# Substitutions in an antibody Fv against a DUF4224 protein

One helical arginine stood out on the target, a DUF4224 domain-containing protein from Oxalobacteraceae. The starting antibody Fv met it with both chains, through a salt bridge, nonpolar packing and a hydrogen bond. Every structure and binding effect described here was computed, not measured.

Target sequence: MGMFLTPEELIDYTGRKLKSKQIEALRKMGVPFRVNACGRPVVTTLAVEGSRQPTPAVEPQWTPKLHG

Starting design: VH: EVQLVESGGGLVQPGGSLRLSCAASGFTRKFYYMNWVRQAPGKGLEWVGEIMIIGKRSTTHYAESVKGRFTISRDDSKNSLYLQMNSLKTEDTAVYYCARILLNPSLYPDEEDAKSPWGQGTTVTVSS VL: DIVMTQTPLSLSVTPGQPASISCKSSQSLLHNGEFNLLNWVLQKPGQSPQRLIYEASNRDSGVPDRFSGSGSGTDFTLKISRVEAEDVGVYYCMQIRYLRTFGQGTKLEIK

A model of the two together, with the target as the first chain:
């Protein structure tokens, strides 16, 4: 298994096919992600697992900037 | 329509083991958040554990009262979830429900994907 | 762990009168500044539990509009504007932000 959700897994996770809607869902779910050069959200398996905490945790700072 | 059916309940002695099954039918998408919840006779609902499923990946979490004794697993070929219960105690006597409990149903555009069905329950009795 | 406290634990209501159930969480259930991750679940006599309200205030499909949920953060309320005989059962609040935790339940009976 890779360190990142596949495009298919991301559709399954967010319930959305469009990149912009996937980004919207991830932001609302509070799941950290980055946007790659193709505009697609990239989500680690660790970020998905971390969204299920048994106790409150310090939330990562959101920095969804593209690097150019 | 999505349906959940539990099975495998029965009478077992303290210290014994039992495996419950949760068969899912009518799903058009893979499981997402599947849960086991139990209810002791005359008592309220108690969460037992969850399995979060994304494709071939899964992650499990358990209530402290069952951690180390209960294990949730899946069988993709049978579209089923299992609750393996080991080292059973009399306080584990309950009706066990399988349920899909979503975090954010409002984020799903398809009404079927936003449903949170519960099964009918299967009874486990732990007694000498 | 998060503690969910319901009051009252038992409620006897004359048909046609309103009912109100309080649910308090030891931790905020407001997720990402946007979603209150709190469900209300009803278990009618002899039946499996069923979701009534999700995200604190959204009625599930098929739930009558006499049911309404409100609140944010740590304090939540379920109201029934006019109780009917079919509303009898046990109402649970359930937090889903940090795993899952049920309140103790509130048994609703007809007076």
């Amino acid at each position: 298994m890779g360190m990142f959700l596949t495009p298919e897994e991301l559709i399954d996770y967010t319930g959305r096919k469009l990149k912009s809607k996937q980004i919207e869902a991830l932001r609302k779910m509070g799941v950290p992600f980055r946007v790659n050069a193709c505009g697609r959200p990239v989500v680690t398996t660790l970020a998905v697992e971390g969204s299920r905490q048994p106790t409150p945790a310090v939330e990562p700072q959101w920095t969804p900037k593209l690097h150019g | 329509e999505v349906q959940l059916v539990e099975s495998g309940g029965g009478l077992v002695q303290p210290g014994g083991s039992l495996r419950l099954s949760c068969a899912a039918s009518g799903f058009t998408r893979k499981f997402y958040y599947m849960n086991w919840v139990r209810q002791a006779p005359g008592k309220g609902l108690e969460w037992v554990g969850e399995i979060m499923i994304i494709g071939k990946r899964s992650t499990t979490h358990y209530a402290e009262s069952v951690k180390g004794r209960f294990t949730i697993s899946r069988d993709d070929s049978k579209n089923s979830l299992y609750l393996q219960m080991n080292s059973l105690k009399t306080e584990d006597t309950a009706v066990y429900y399988c349920a899909r409990i979503l975090l954010n149903p409002s984020l799903y555009p398809d009404e079927e994907d936003a449903k949170s069905p519960w099964g009918q329950g299967t009874t486990v009795t732990v007694s000498s | 762990d998060i503690v969910m406290t319901q009051t009252p634990l038992s409620l006897s209501v004359t048909p046609g009168q309103p009912a109100s159930i309080s649910c308090k969480s030891s931790q905020s259930l407001l997720h990402n500044g946007e979603f209150n991750l709190l469900n209300w679940v009803l278990q009618k006599p002899g039946q499996s539990p069923q979701r009534l309200i999700y995200e604190a205030s959204n009625r599930d499909s098929g739930v009558p509009d006499r049911f309404s949920g409100s609140g944010s953060g740590t304090d939540f309320t379920l109201k029934i504007s006019r109780v009917e005989a079919e509303d009898v059962g046990v109402y649970y609040c359930m937090q889903i932000r940090y795993l899952r935790t049920f309140g103790q339940g509130t048994k609703l009976e007809i007076k």

The prefixes H: and L: mark the antibody's heavy and light chains, and unprefixed residues belong to the target. Numbering is sequential along each chain. The arginine was Arg52, and its salt-bridge partner was H:Glu50.

## Round 1: H:M52R, H:K56D, L:L99P

Combining H:M52R, H:K56D and L:L99P decreased predicted affinity relative to the start. H:Met52 had rested against Val48 and Arg52, H:Lys56 against Met1, and L:Leu99 against Pro54. The variant could not be placed reliably. A new positive charge near Arg52 may have been unfavorable, but its effect was not isolated.

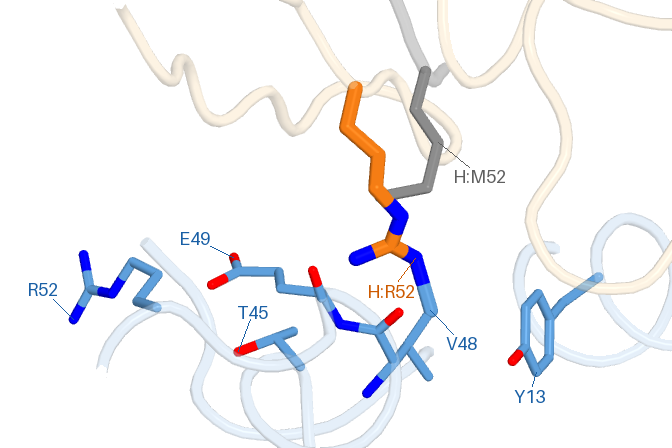
H:M52R is shown with the old side chain gray, the new one orange, and target residues including Val48, Glu49 and Arg52 blue. Here and below, any dashes link polar atoms that lie close in one sampled model; only those that persist from model to model count as bonds in the text.

## Round 2: H:R29F, L:F35K

Computed binding went down with H:R29F and L:F35K, and the pose became uncertain. H:Arg29 had only grazed Ile11, Asp12 and Gly15, while L:Phe35 had lain against Lys28. Replacing that ring with lysine plausibly traded packing for repulsion, though either substitution could have been responsible.

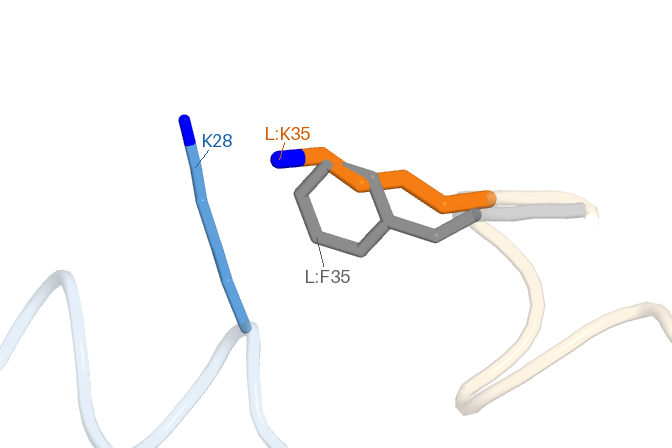
L:F35K is shown beside Lys28, overlaid on the earlier pose.

## Round 3: H:R29T, H:P109A

The pair H:R29T and H:P109A lowered predicted affinity. H:Pro109 had contacted Arg16, and alanine offers less surface and less loop rigidity. Without a dependable pose, this could not be separated from the change at the peripheral H:Arg29.

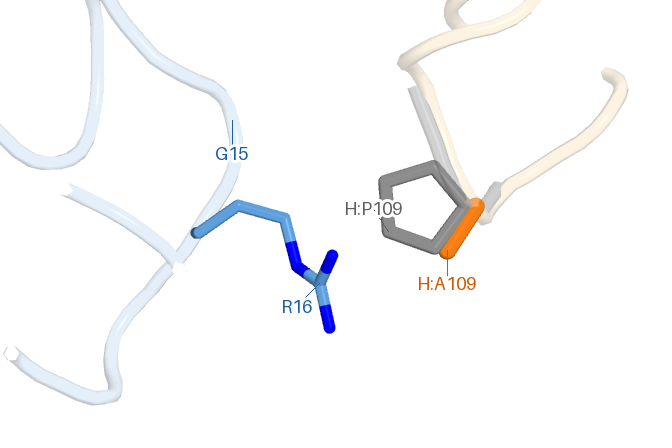
H:P109A is shown with Gly15 and Arg16, overlaid on the earlier pose.

## Round 4: L:G33N

L:G33N left computed binding about the same. Neither residue made a lasting target contact. Elsewhere, H:Phe31 reached Asp12 and Tyr13, H:Thr59 hydrogen-bonded to Glu49, and H:Ile54 lost Tyr13. The substitution was not kept.

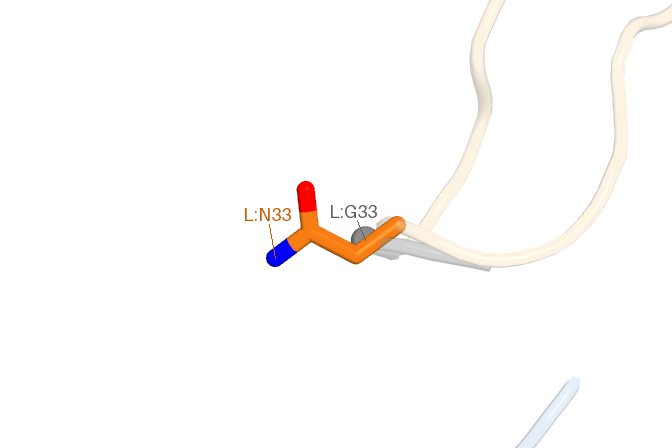
L:G33N is shown with no target residue close enough to draw.

## Round 5: H:L107I

With H:L107I, predicted affinity was essentially unchanged. Isoleucine covered Lys28 and Met29 as leucine had, consistent with their similar size and nonpolar character. Packing elsewhere against Arg52, Pro56 and Lys28 was lost without evident cost. The start remained the best design so far.

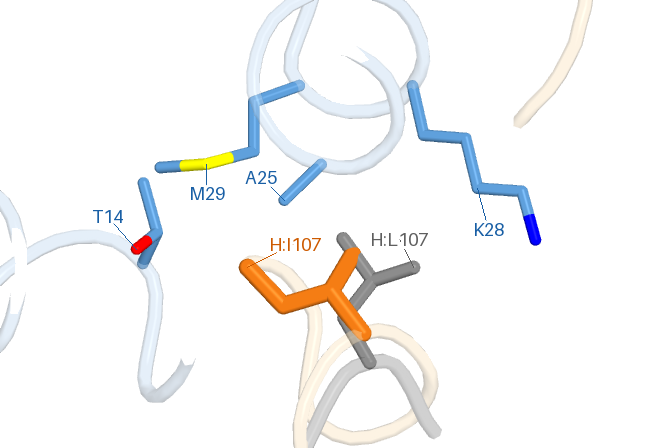
H:L107I is shown among Thr14, Ala25, Lys28 and Met29.

## Round 6: H:I54H, H:R57H, H:P109Y

After H:I54H, H:R57H and H:P109Y, computed binding went down, and no reliable pose emerged. H:Arg57 had formed a salt bridge with Glu9, hydrogen-bonded to the Gly2 and Phe4 backbone, and touched Met1 and Thr45. Histidine, shorter and mostly neutral, probably could not do all this. The other substitutions also put contacts at risk: H:Ile54 with Glu9 and Tyr13, and H:Pro109 with Arg16.

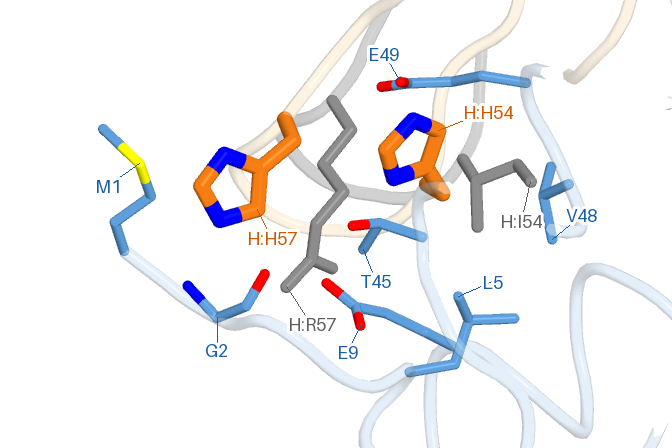
H:R57H and H:I54H are shown with target residues including Gly2, Leu5, Glu9 and Thr45.

## Round 7: H:R29S, H:L107I, H:Y108N

Predicted affinity decreased with H:R29S, H:L107I and H:Y108N, and the new contacts were unresolved. Since H:L107I alone had been neutral, the likelier causes were removing the H:Tyr108 ring from Gly15, replacing H:Arg29, or both.

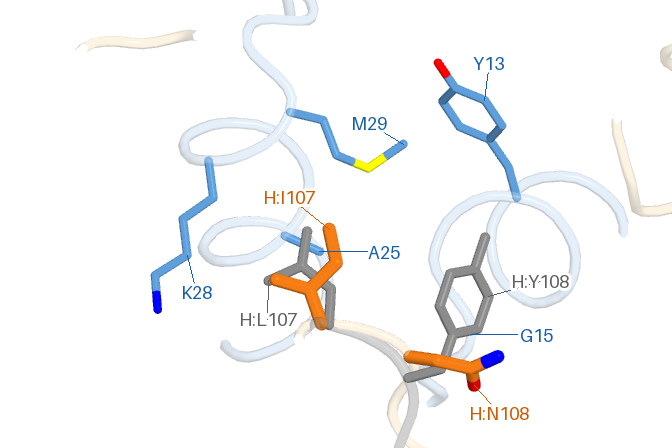
H:L107I and H:Y108N are overlaid on the earlier pose near Tyr13, Gly15, Lys28 and Met29.

## Round 8: H:R29I, H:G55N, H:L107A

Together, H:R29I, H:G55N and H:L107A sent computed binding down and left the placement uncertain. Alanine may have been too short to cover Lys28 and Met29, and asparagine may have strained the loop where H:Gly55 skirted Glu9 and Asp12. Every variant replacing H:Arg29 had fared worse, but none changed it alone.

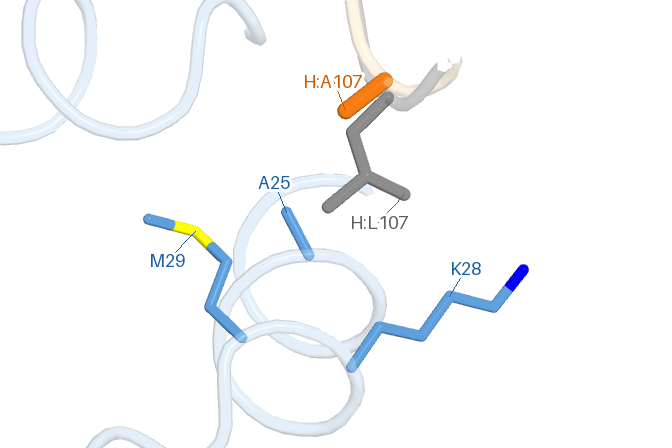
H:L107A is overlaid on the earlier pose near Ala25, Lys28 and Met29.

## Round 9: H:Y32M, H:I54L

Combining H:Y32M and H:I54L increased predicted affinity. H:Tyr32 had only brushed Asp12, whereas methionine settled against Tyr13. H:Leu54 retained the Glu9 and Tyr13 contacts and added Leu5. H:Arg29 also engaged Asp12, and H:Met52 reached Tyr13. A closer nonpolar fit around Leu5 and Tyr13 was a plausible explanation, although neither substitution could be credited alone. Both were carried forward.

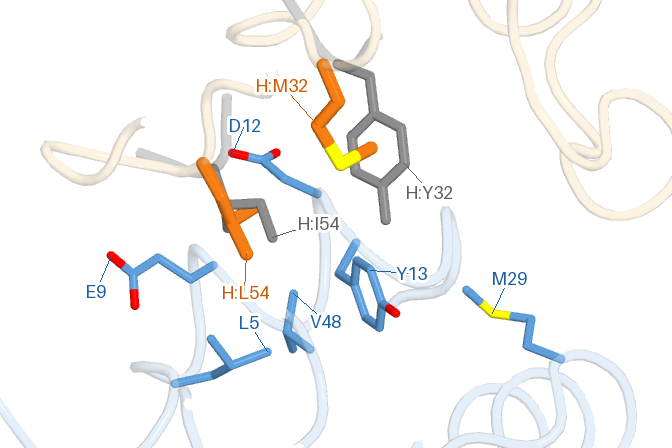
H:I54L and H:Y32M are shown with target residues including Leu5, Glu9, Asp12 and Tyr13.

## Round 10: H:L107F

H:L107F lowered computed binding relative to the round 9 design. Phenylalanine still covered Lys28 and Met29, its backbone hydrogen-bonded to Arg16, and H:Tyr33 reached Arg52. However, H:Arg29 lost Asp12 and H:Met52 lost Tyr13. The bulkier ring may have shifted the fit, but the contacts gave no clear explanation.

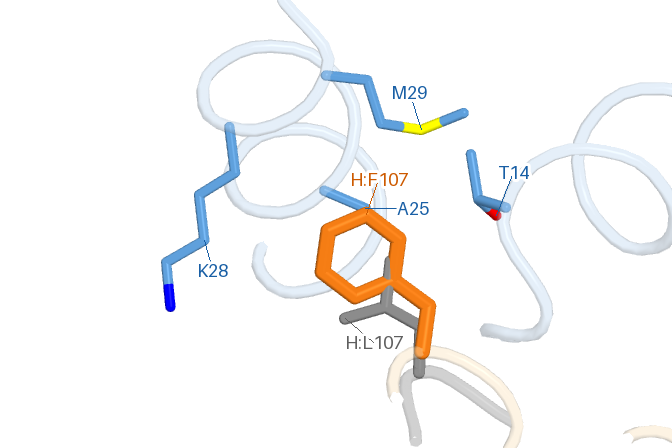
H:L107F is shown among Thr14, Ala25, Lys28 and Met29.

## Round 11: H:M52V

With H:M52V alone, predicted affinity decreased sharply. Methionine had spanned Tyr13 and Val48, while the valine variant had no trustworthy pose. Short, branched valine probably could not fill the space occupied by a long, flexible, nonpolar side chain.

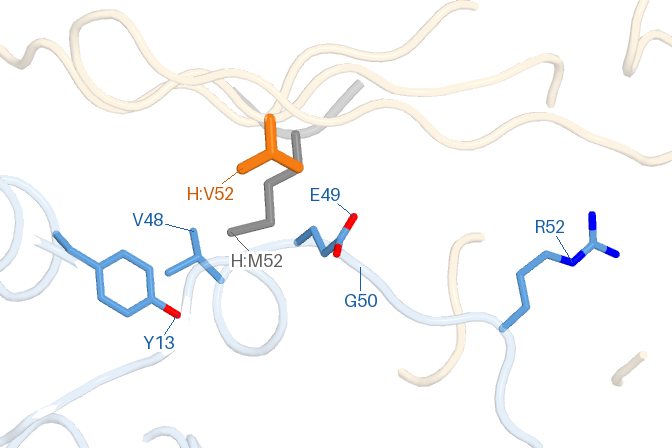
H:M52V is shown with target residues including Tyr13, Val48 and Arg52.

## Round 12: H:N104F

Computed binding went up with H:N104F. Asparagine had scarcely reached Met29, whereas phenylalanine lay against it. L:Asn32 also gained contact with Met29, while H:Arg29 lost Asp12. Aromatic rings pair well with methionine's polarizable sulfur, which may explain the gain. This became the best design so far.

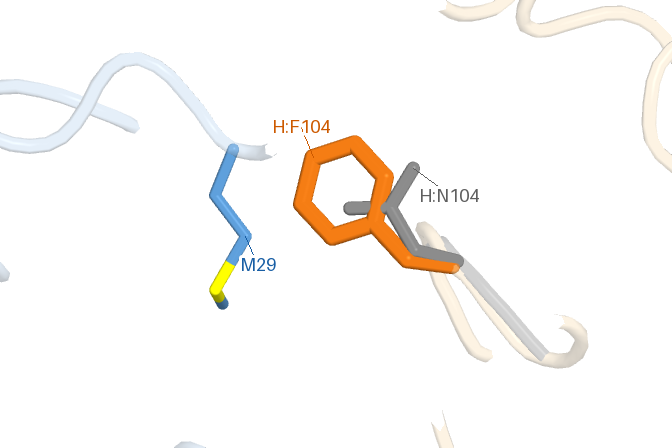
H:N104F is shown beside Met29.

## Round 13: H:Y33W

Predicted affinity held roughly level after H:Y33W. Tyrosine had grazed Tyr13, while tryptophan leaned on Arg52. The L:Ile96 backbone gained a hydrogen bond to Arg52, but H:Met52 lost Tyr13, so the changes may have offset each other. Tyrosine was retained.

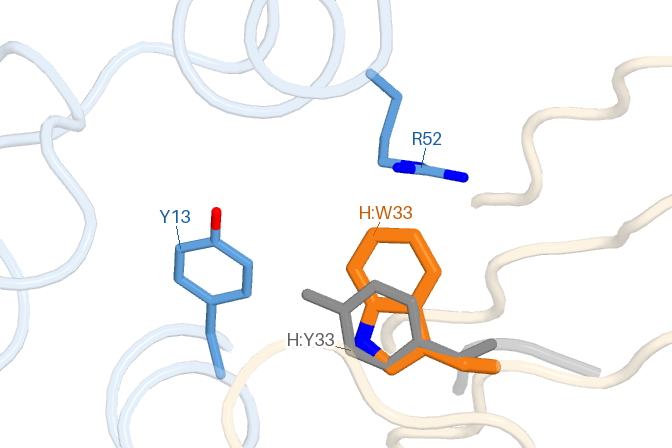
H:Y33W is shown with Tyr13 and Arg52.

## Round 14: H:L54T

H:L54T decreased predicted affinity. Threonine kept the Leu5 contact but lost Glu9 and Tyr13, and H:Met52 exchanged Tyr13 for Glu49 and Arg52. The smaller, more polar side chain probably covered this helix face less well.

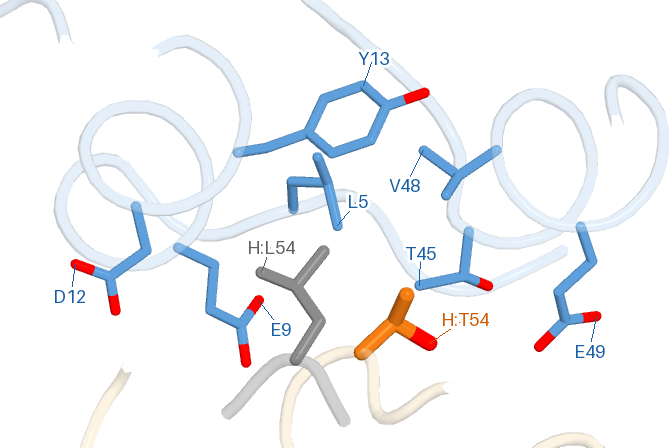
H:L54T is shown with target residues including Leu5, Glu9 and Tyr13.

## Round 15: H:K56D, H:L102V, H:D110N

With H:K56D, H:L102V and H:D110N, computed binding went up relative to the round 12 design, and all three were kept. H:Lys56 had brushed Glu9, but otherwise none of the old or new residues steadily touched the target. H:Phe31 gained Tyr13 and H:Tyr33 gained Arg52, while H:Met52 lost Tyr13, H:Leu103 lost Arg52, and L:Asn32 lost Met29. These contacts did not explain the gain, which may have come indirectly through loop shape or charge.

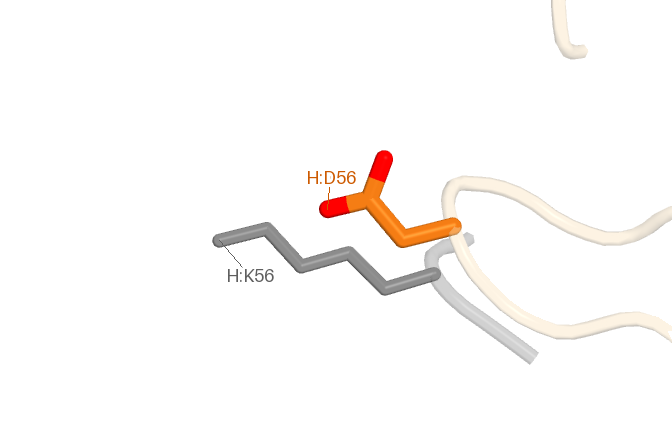
H:K56D is shown with no target residue close enough to draw.

## The resulting design

The best design overall carried H:Y32M, H:I54L, H:K56D, H:L102V, H:N104F and H:D110N. Its predicted affinity was far higher than that of the start, and its interface was modelled with moderate confidence.

Final design: VH: EVQLVESGGGLVQPGGSLRLSCAASGFTRKFMYMNWVRQAPGKGLEWVGEIMILGDRSTTHYAESVKGRFTISRDDSKNSLYLQMNSLKTEDTAVYYCARIVLFPSLYPNEEDAKSPWGQGTTVTVSS VL: DIVMTQTPLSLSVTPGQPASISCKSSQSLLHNGEFNLLNWVLQKPGQSPQRLIYEASNRDSGVPDRFSGSGSGTDFTLKISRVEAEDVGVYYCMQIRYLRTFGQGTKLEIK

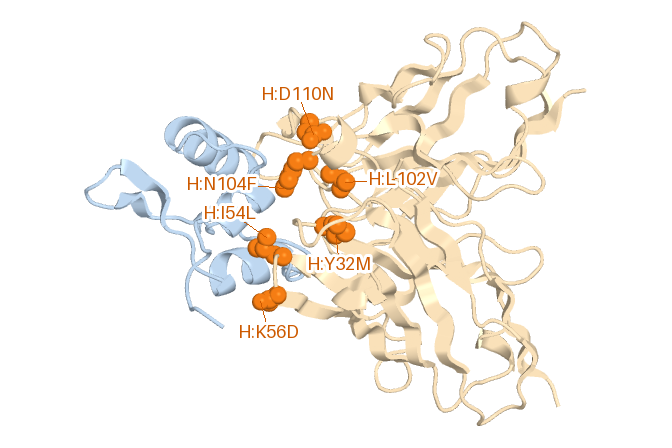
The whole complex is shown with the target pale blue, the antibody pale orange, and side chains that differ from the start as orange spheres.

## What this target wants from a binder

The predictions favored nonpolar side chains of well-matched size. Single substitutions supported long, flexible H:Met52 against Val48, H:Leu54 against Leu5 and Glu9, and aromatic H:Phe104 against Met29. At H:107, either leucine or isoleucine suited Lys28 and Met29.

Polar contacts framed this packing in the model. H:Arg57 held Glu9 and the Gly2 and Phe4 backbone, H:Glu50 paired with Arg52, and L:His31 and L:Asn32 hydrogen-bonded to the backbone from Arg27 to Met29. The rings of H:Tyr108, H:Pro109 and L:Phe35 covered Gly15, Arg16 and Lys28, respectively. None of these positions was tested alone, so the case for keeping them was less direct.

The predictions disfavored valine at H:52 most strongly, and also threonine at H:54 and phenylalanine at H:107. More tentatively, they argued against adding positive charge beside Lys28 or Arg52.